Designing a minibinder against a Burkholderiaceae thioesterase domain protein

A tryptophan on a beta strand is the landmark of this site on a thioesterase domain-containing protein from Burkholderiaceae. The structures and binding effects described here were all computed, not measured, and may be mistaken.

Target sequence: MKLNPFIDLLGARVEVWRDGYAEIVLPVTPSLQNSGGILHGGVTAALLDSVCGLAGLFNREAGKQRVGSTLSLTLSYLEKGVGTHIVGKGYVQREGRSVFFANGEAWTDSGVLIATAQGVFSHATFAA

Starting 84-residue minibinder: DALERLGFTEDELREFARAVGMSVEEAKRTLRSDNSSLDAVLLYYLNQGVDPNSPVAKKVRRFAREEGDYEFDEDRDEWRRRRR

Predicted starting complex, target first:
């Protein structure tokens, strides 16, 4: 059960993972900001991609792992990413046999919604 | 690291690895880490509805509460990692 090394490079940690839902927290460090001190939009995209995917990869079958890939991800950037950390919340909207649809929200530590996402992900199950 | 602090016997480690869908070596590597993979594997184990009376479950819950910065949220009926 391995998460994306890129999210670890960004300093992210998982706070919640249950069936169909996840939360990932990401610290806002100077290296993740643009020259104006605002979180880079690409960082927000990586957070929302990861949390939406993670939400749909919780597998209830013991001894089997679910893996997946992003097929599409659409973001709406609503507010400037300013704060000490950003929380990504991901939840499955609909699950099919080989794909799932998940929505995501990125919130600052002060409760500002800075972006939303809608994604489509593939998934497959195999024994470890 | 979490592997050392959990204090699993060989059989308990095999049981844990099976429950989370990993090889024993994969489970060891993950339990020695301090990153999002550790977070994920512990939250997965705690939230998949394992037998609370098993020795493995007792050890994981003790670690989570006492050393691993996890808590059970009664309103949501789930384990969560606390932010440091």
């Amino acid at each position: 059960m391995k998460l994306n090394p890129f999210i670890d490079l960004l300093g992210a940690r998982v706070e919640v993972w249950r069936d169909g839902y996840a939360e990932i927290v990401l610290p806002v460090t100077p290296s993740l900001q643009n020259s104006g001190g605002i979180l880079h939009g690409g960082v927000t995209a990586a957070l929302l991609d990861s949390v939406c995917g993670l939400a749909g990869l919780f597998n209830r079958e013991a001894g089997k792992q679910r893996v997946g890939s992003t097929l599409s991800l659409t973001l709406s950037y609503l507010e400037k990413g300013v704060g000490t950390h950003i929380v990504g919340k991901g939840y499955v909207q609909r699950e099919g046999r080989s794909v799932f649809f998940a929505n995501g929200e990125a919130w600052t530590d002060s409760g500002v919604l800075i972006a939303t996402a809608q994604g489509v992900f593939s998934h497959a199950t195999f024994a470890a | 690291d979490a592997l050392e602090r959990l204090g699993f016997t060989e059989d308990e480690l095999r049981e844990f690895a099976r429950a989370v869908g990993m090889s024993v070596e994969e489970a060891k590597r993950t339990l020695r880490s301090d990153n999002s993979s550790l977070d994920a594997v512990l939250l997965y184990y705690l939230n998949q509805g394992v037998d609370p009376n098993s020795p493995v479950a007792k050890k994981v819950r003790r670690f989570a509460r006492e050393e691993g910065d996890y808590e059970f949220d009664e309103d949501r009926d789930e384990w969560r990692r606390r932010r440091r």

The binder laid its fourth helix against the target's Trp17 and neighbouring Val14, Val16 and Phe58, while its second strand ran alongside the target's Glu15. Each variant was compared with the baseline, the best design up to that point.

1. E26L and E78D were tried together. The binder's Glu26 only grazed the target, while Glu78 lay against the target's Arg18 in a salt bridge. Predicted affinity turned out about the same, and the baseline stayed. Asp78 kept the bridge but lost the packing, and Leu26 remained peripheral, so a shorter acid seemed adequate.

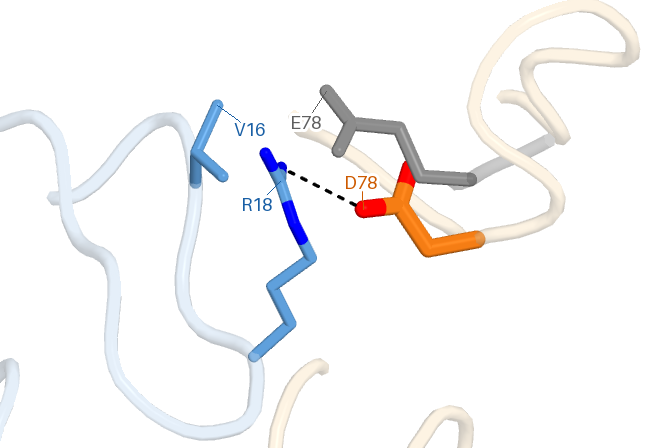
E78D near the target's Val16 and Arg18, with the old side chain gray, the new one orange and target residues blue. The close-ups each come from a single predicted structure, whose polar contacts are dashed; the description keeps to bonds found in a majority of the models.

2. R18Q and R81W replaced two binder arginines. Arg18 had a backbone hydrogen bond to the target's Gly63; Arg81 had one to Glu15 and sat against the like-charged Arg13. Incorporating the pair was predicted to reduce affinity sharply, and it was dropped. Trp81 kept the old packing and backbone bond, but Gln18 lost its bond, as did the binder's Gly21 with the target's Gln65. Loosening at that edge may have contributed, though neither change was isolated.

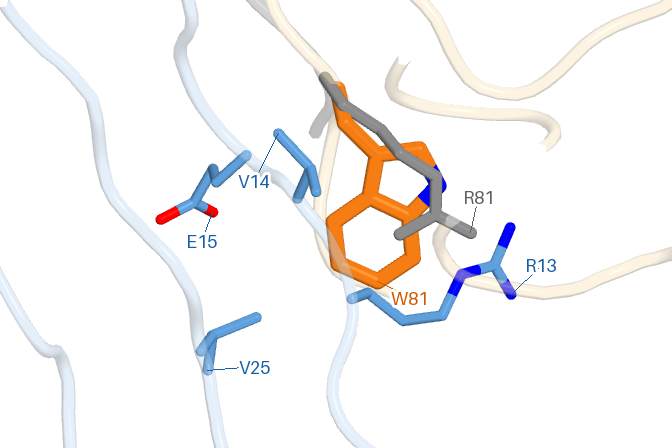
R81W with the target's Arg13, Val14, Glu15 and Val25.

3. E78N and R80Q neutralized the binder's Glu78, paired with the target's Arg18, and Arg80, which rested on the target's Val16 and paired with Glu23. Against the baseline, computed affinity came out behind. Both amides made only glancing contact, and although the binder's Arg83 picked up Glu23, the likely cost was giving up salt bridges and packing at both positions.

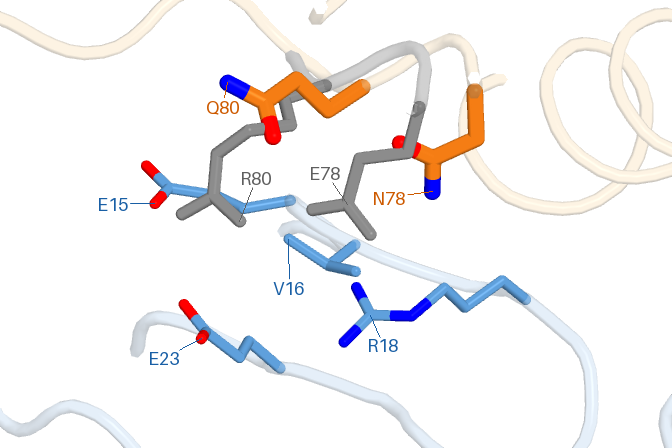
R80Q and E78N with the target's Glu15, Val16, Arg18 and Glu23.

4. L43T and Y44E altered the binder's fourth helix. Leu43 lay across the target's Val14, Glu15 and Val16; Tyr44 contacted Met1, Trp17, Phe58 and Asn59, and hydrogen-bonded to the Asn59 backbone. Predicted affinity turned out far lower, and the pair was discarded. No reliable binding pose emerged. Threonine offers less hydrophobic surface and glutamate puts a charge beside aromatic rings, so either could have been responsible.

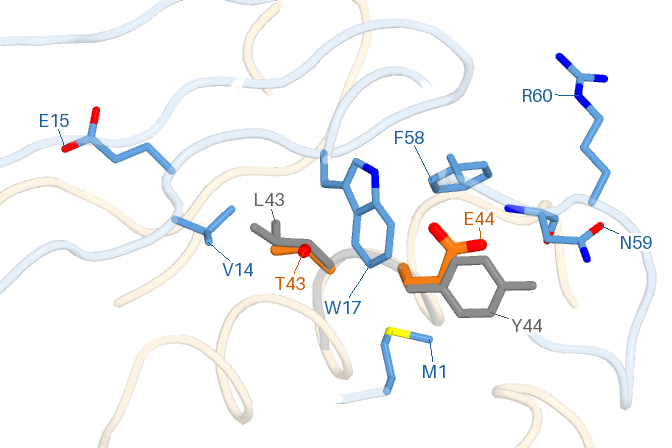
Y44E and L43T, laid onto the earlier design's pose, near the target's Val14, Trp17, Phe58 and Asn59.

5. D39L and Q48N came next. The binder's Asp39 formed a salt bridge with the target's Arg13 and a hydrogen bond to the Val14 backbone, while Gln48 brushed Phe58. Incorporating them was expected to cut affinity heavily, so neither was kept. The complex could not be modelled with confidence. Leucine can supply neither of the aspartate's polar interactions, making D39L the likelier cause.

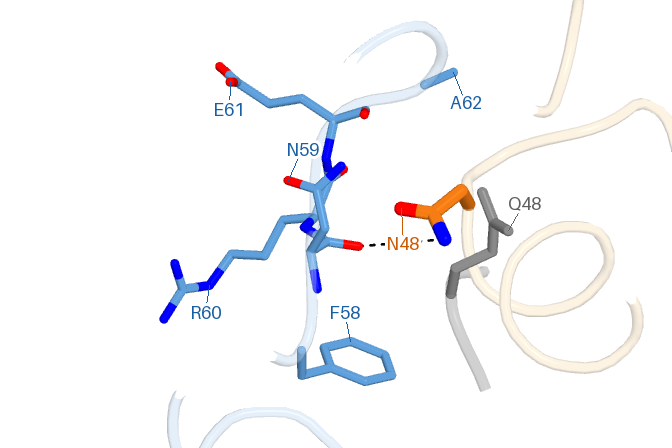
Q48N near the target's Phe58, Asn59 and Ala62.

6. N35D and Y44F changed the binder's Asn35, which leaned on the target's Asp8, and removed the hydroxyl from Tyr44, which bonded to the target's Asn59 backbone. This variant's predicted affinity came out behind the baseline's. Phe44 kept the packing but not the hydrogen bond, and Asp35 put a negative charge beside Asp8. The lost bond, the repulsion or both could explain the drop.

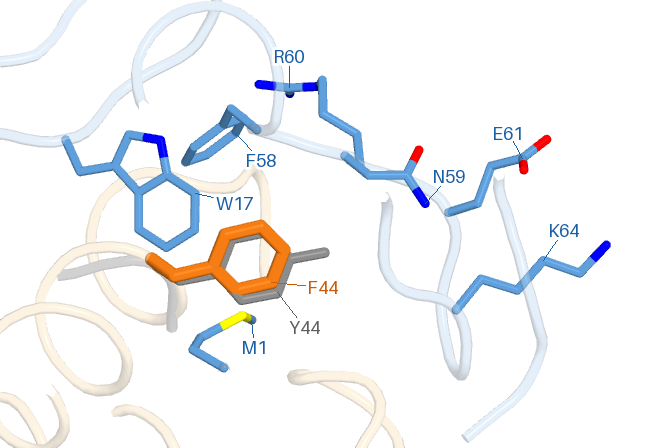
Y44F with the target's Met1, Trp17, Phe58 and Asn59.

7. E26Q and L43N put amides at the binder's peripheral Glu26 and at Leu43, which covered the target's Val14 and Val16. Computed affinity turned out much lower, leaving the baseline in place. Again there was no dependable pose. Since position 26 had already tolerated leucine, the probable culprit was polar asparagine facing the valines.

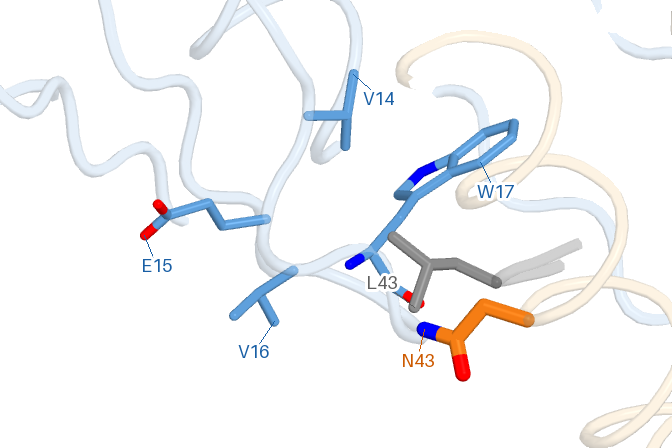
L43N, laid onto the earlier design's pose, by the target's Val14, Glu15, Val16 and Trp17.

8. D34S and R83K changed the binder's Asp34, salt-bridged to the target's Arg13, and Arg83, which paired with the target's Glu15, hydrogen-bonded to His85 and touched Val25. Incorporating both was predicted to reduce affinity greatly, and they were set aside. Ser34 hardly reached Arg13, and Lys83 held no lasting contact. Positive charge alone apparently could not replace arginine's broad, flat guanidinium, although the lost Asp34 bridge may have mattered as much.

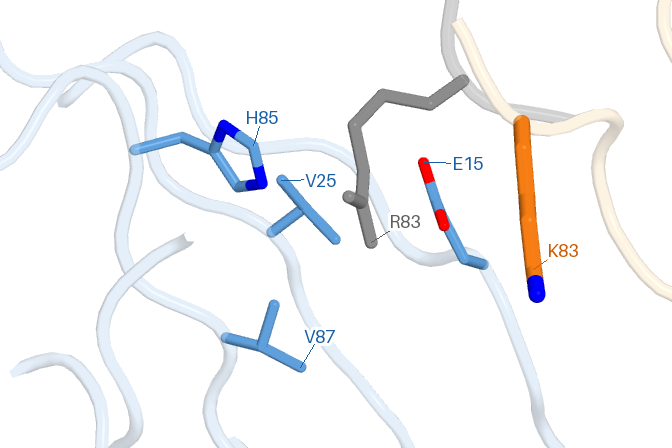
R83K near the target's Glu15, Val25, His85 and Val87.

9. D39E and R83E lengthened the binder's Asp39, which held the target's Arg13 and Val14, and reversed the charge of Arg83, partner of the target's Glu15. Modelled affinity came out far behind the baseline's. Glu39 kept its salt bridge and hydrogen bond, but Glu83 disengaged, the binder shifted, and its Asp34 lost Arg13. Repulsion from Glu15, or the longer acid pushing the helix out of place, could account for this.

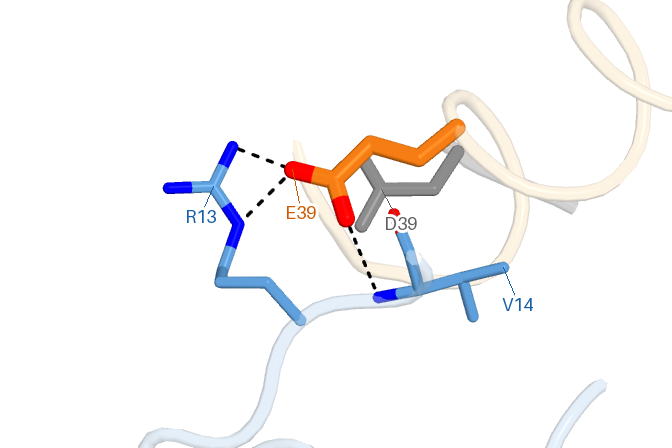
D39E with the target's Arg13 and Val14.

10. R18Y and A19T changed the binder's second helix, where Arg18 bonded to the target's Gly63 through its backbone and Ala19 skimmed Ala62 and Gly63. Predicted affinity turned out essentially unchanged, and the baseline stood. Tyr18 kept the bond and settled against Ala62 and Gly63, while Thr19 stayed marginal. A ring seemed to fit here without bringing a clear gain.

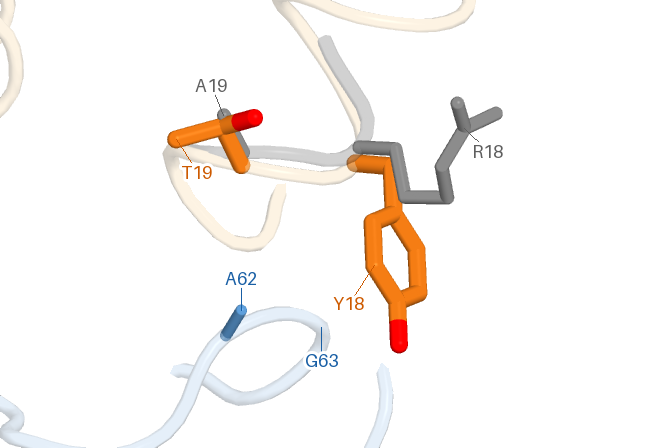
R18Y and A19T beside the target's Ala62 and Gly63.

11. L43A and R80I changed two binder residues resting on the target's Val16: Leu43, which also covered Val14, and Arg80, which also paired with Glu23. Incorporating these was expected to lower affinity steeply, and they were not retained. No trustworthy pose was found. R80I may have contributed, but every replacement of Leu43 had now accompanied this result, suggesting that the valines needed a sizeable hydrophobic partner.

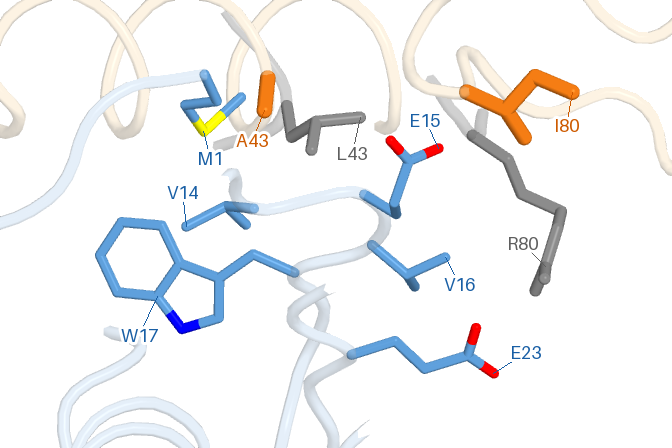
L43A and R80I near the target's Val14, Glu15, Val16 and Glu23.

12. S37T and R83Y changed the binder's Ser37, just within reach of the target's Leu3, and Arg83, which engaged Glu15, Val25 and His85. Predicted affinity came out about even with the baseline, which was kept. Thr37 touched only lightly. Tyr83 lost the salt bridge but lay against Val25 and His85 and bonded to Glu15 through its backbone. Unlike lysine or glutamate, a flat ring could apparently stand in for arginine.

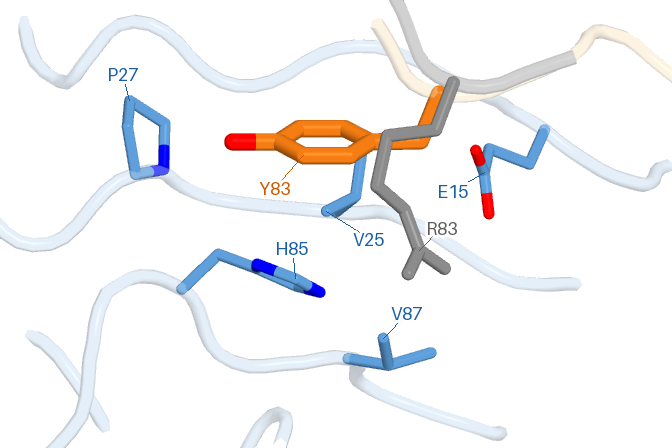
R83Y with the target's Glu15, Val25 and His85.

13. R18H and E78L replaced the binder's Arg18, backbone-bonded to the target's Gly63, and Glu78, salt-bridged to the target's Arg18. Computed affinity turned out higher, and this became the baseline. His18 kept the bond and nestled against Ala62 and Gly63, while Leu78 contacted the target's Val16 and Arg18. The binder's Arg76 also took over Glu23 from Arg80. Added packing plausibly outweighed the lost bridge at 78, something asparagine had not supplied, but the credit could not be divided between the changes.

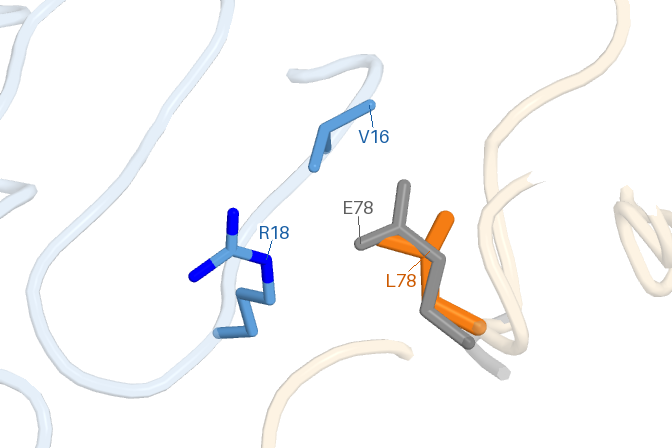
E78L with the target's Val16 and Arg18.

14. A27V and Y44Q were made on that new baseline. The binder's Ala27 had no lasting target contact; Tyr44 touched the target's Met1, Trp17 and Phe58 and bonded to the Asn59 backbone. Incorporating them was predicted to boost affinity, and both were carried forward. Gln44 let go of Met1 but kept the rest, while Val27 stayed off the interface. Tyrosine and glutamine can both donate a side-chain hydrogen bond, unlike phenylalanine or charged glutamate, so that ability may matter more than the ring. The contacts did not explain the gain itself.

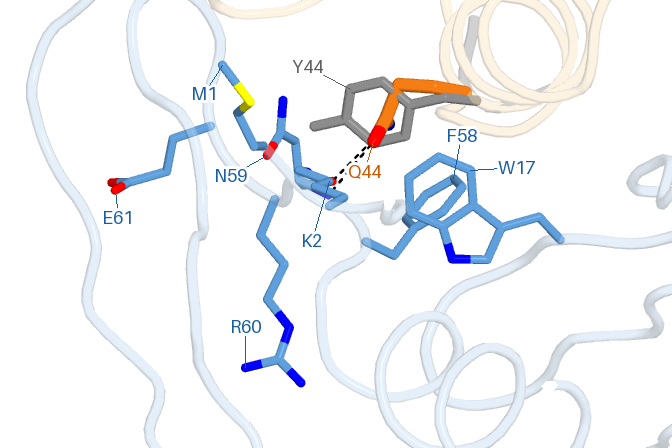
Y44Q with the target's Met1, Trp17, Phe58 and Asn59.

15. A40I and R81E enlarged the binder's Ala40, which sat against the target's Trp17, and reversed the charge of Arg81, which lay along the target's Arg13, Val14 and Glu15. Predicted affinity came out far behind the baseline's, and both were dropped. Yet Ile40 added contacts with Leu3 and Val14, and Glu81 gained a salt bridge to Arg13, though it packed less. The contacts left the loss unexplained; crowding at 40 or an acid beside Glu15 were possibilities.

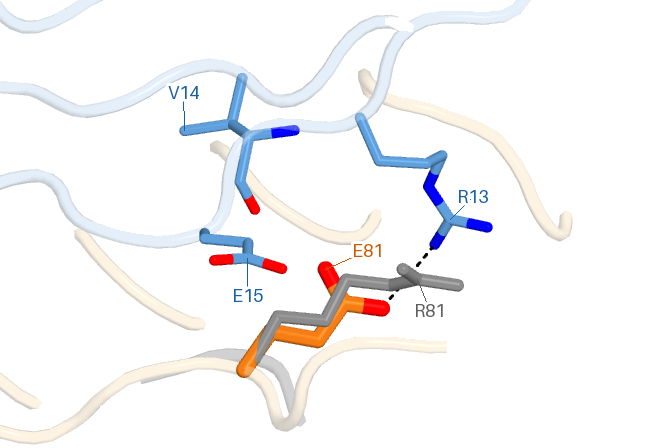
R81E with the target's Arg13, Val14 and Glu15.

16. A19V and S36A changed the binder's Ala19, at the fringe of the target's Ala62, and Ser36, which bonded to the target's Asp8 through both backbone and side chain. Modelled affinity turned out about the same, so the baseline remained. Val19 stayed marginal. Ala36 kept the backbone bond and touched Arg13, while the binder's Ser37 began bonding to Asp8, perhaps compensating for the missing hydroxyl.

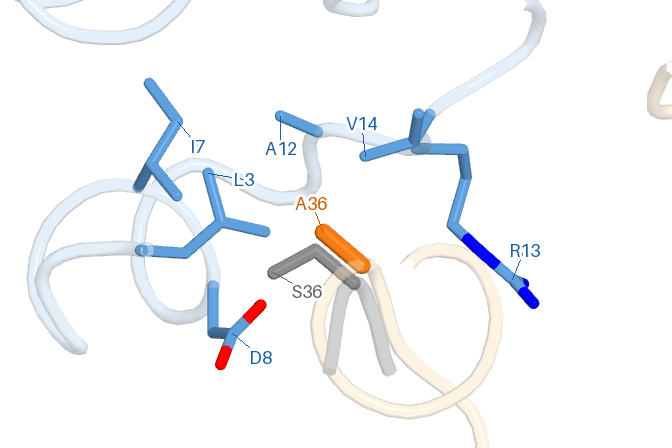
S36A near the target's Leu3, Asp8 and Arg13.

The best design was variant 14, carrying R18H, A27V, Y44Q and E78L, with a confidently modelled interface and higher predicted affinity than the start.

Final sequence: DALERLGFTEDELREFAHAVGMSVEEVKRTLRSDNSSLDAVLLQYLNQGVDPNSPVAKKVRRFAREEGDYEFDEDRDLWRRRRR

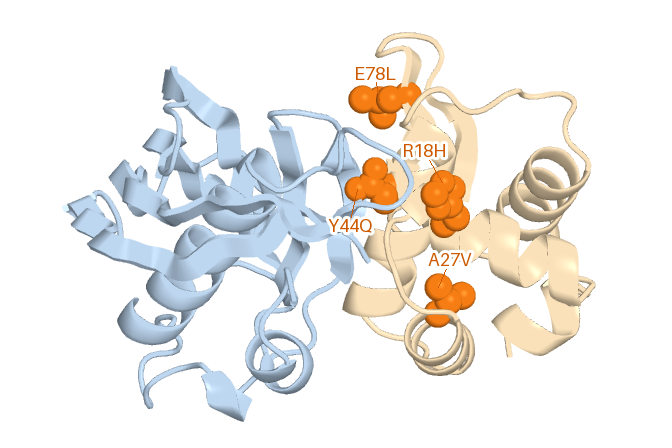
The whole final complex, with the target pale blue, the binder pale orange and side chains that differ from the start as orange spheres.

Since changes always came in pairs, the preferences at individual positions remain inferences. The predictions favored a binder centered on its fourth helix: leucine at 43 over the target's Val14 and Val16, aspartate at 39 holding Arg13 and the Val14 backbone, and alanine at 40 against Trp17. Position 44 suited a neutral hydrogen-bond donor, glutamine or tyrosine, that could lie against the target's Trp17 and Phe58 while reaching the Asn59 backbone.

Around that core, they favored leucine at binder position 78 against the target's Val16 and Arg18, a ring such as histidine at 18 beside the target's Ala62 and Gly63, and arginine or tyrosine at 83 by His85. They also supported keeping the binder's Asp34, Arg80 and Arg81, and a hydrogen-bond donor near the target's Asp8. The changes to avoid were small or polar residues at 43, replacements for Asp39, bulk at 40, lysine at 83, and new acids facing the target's Asp8, Glu15 or aromatic patch.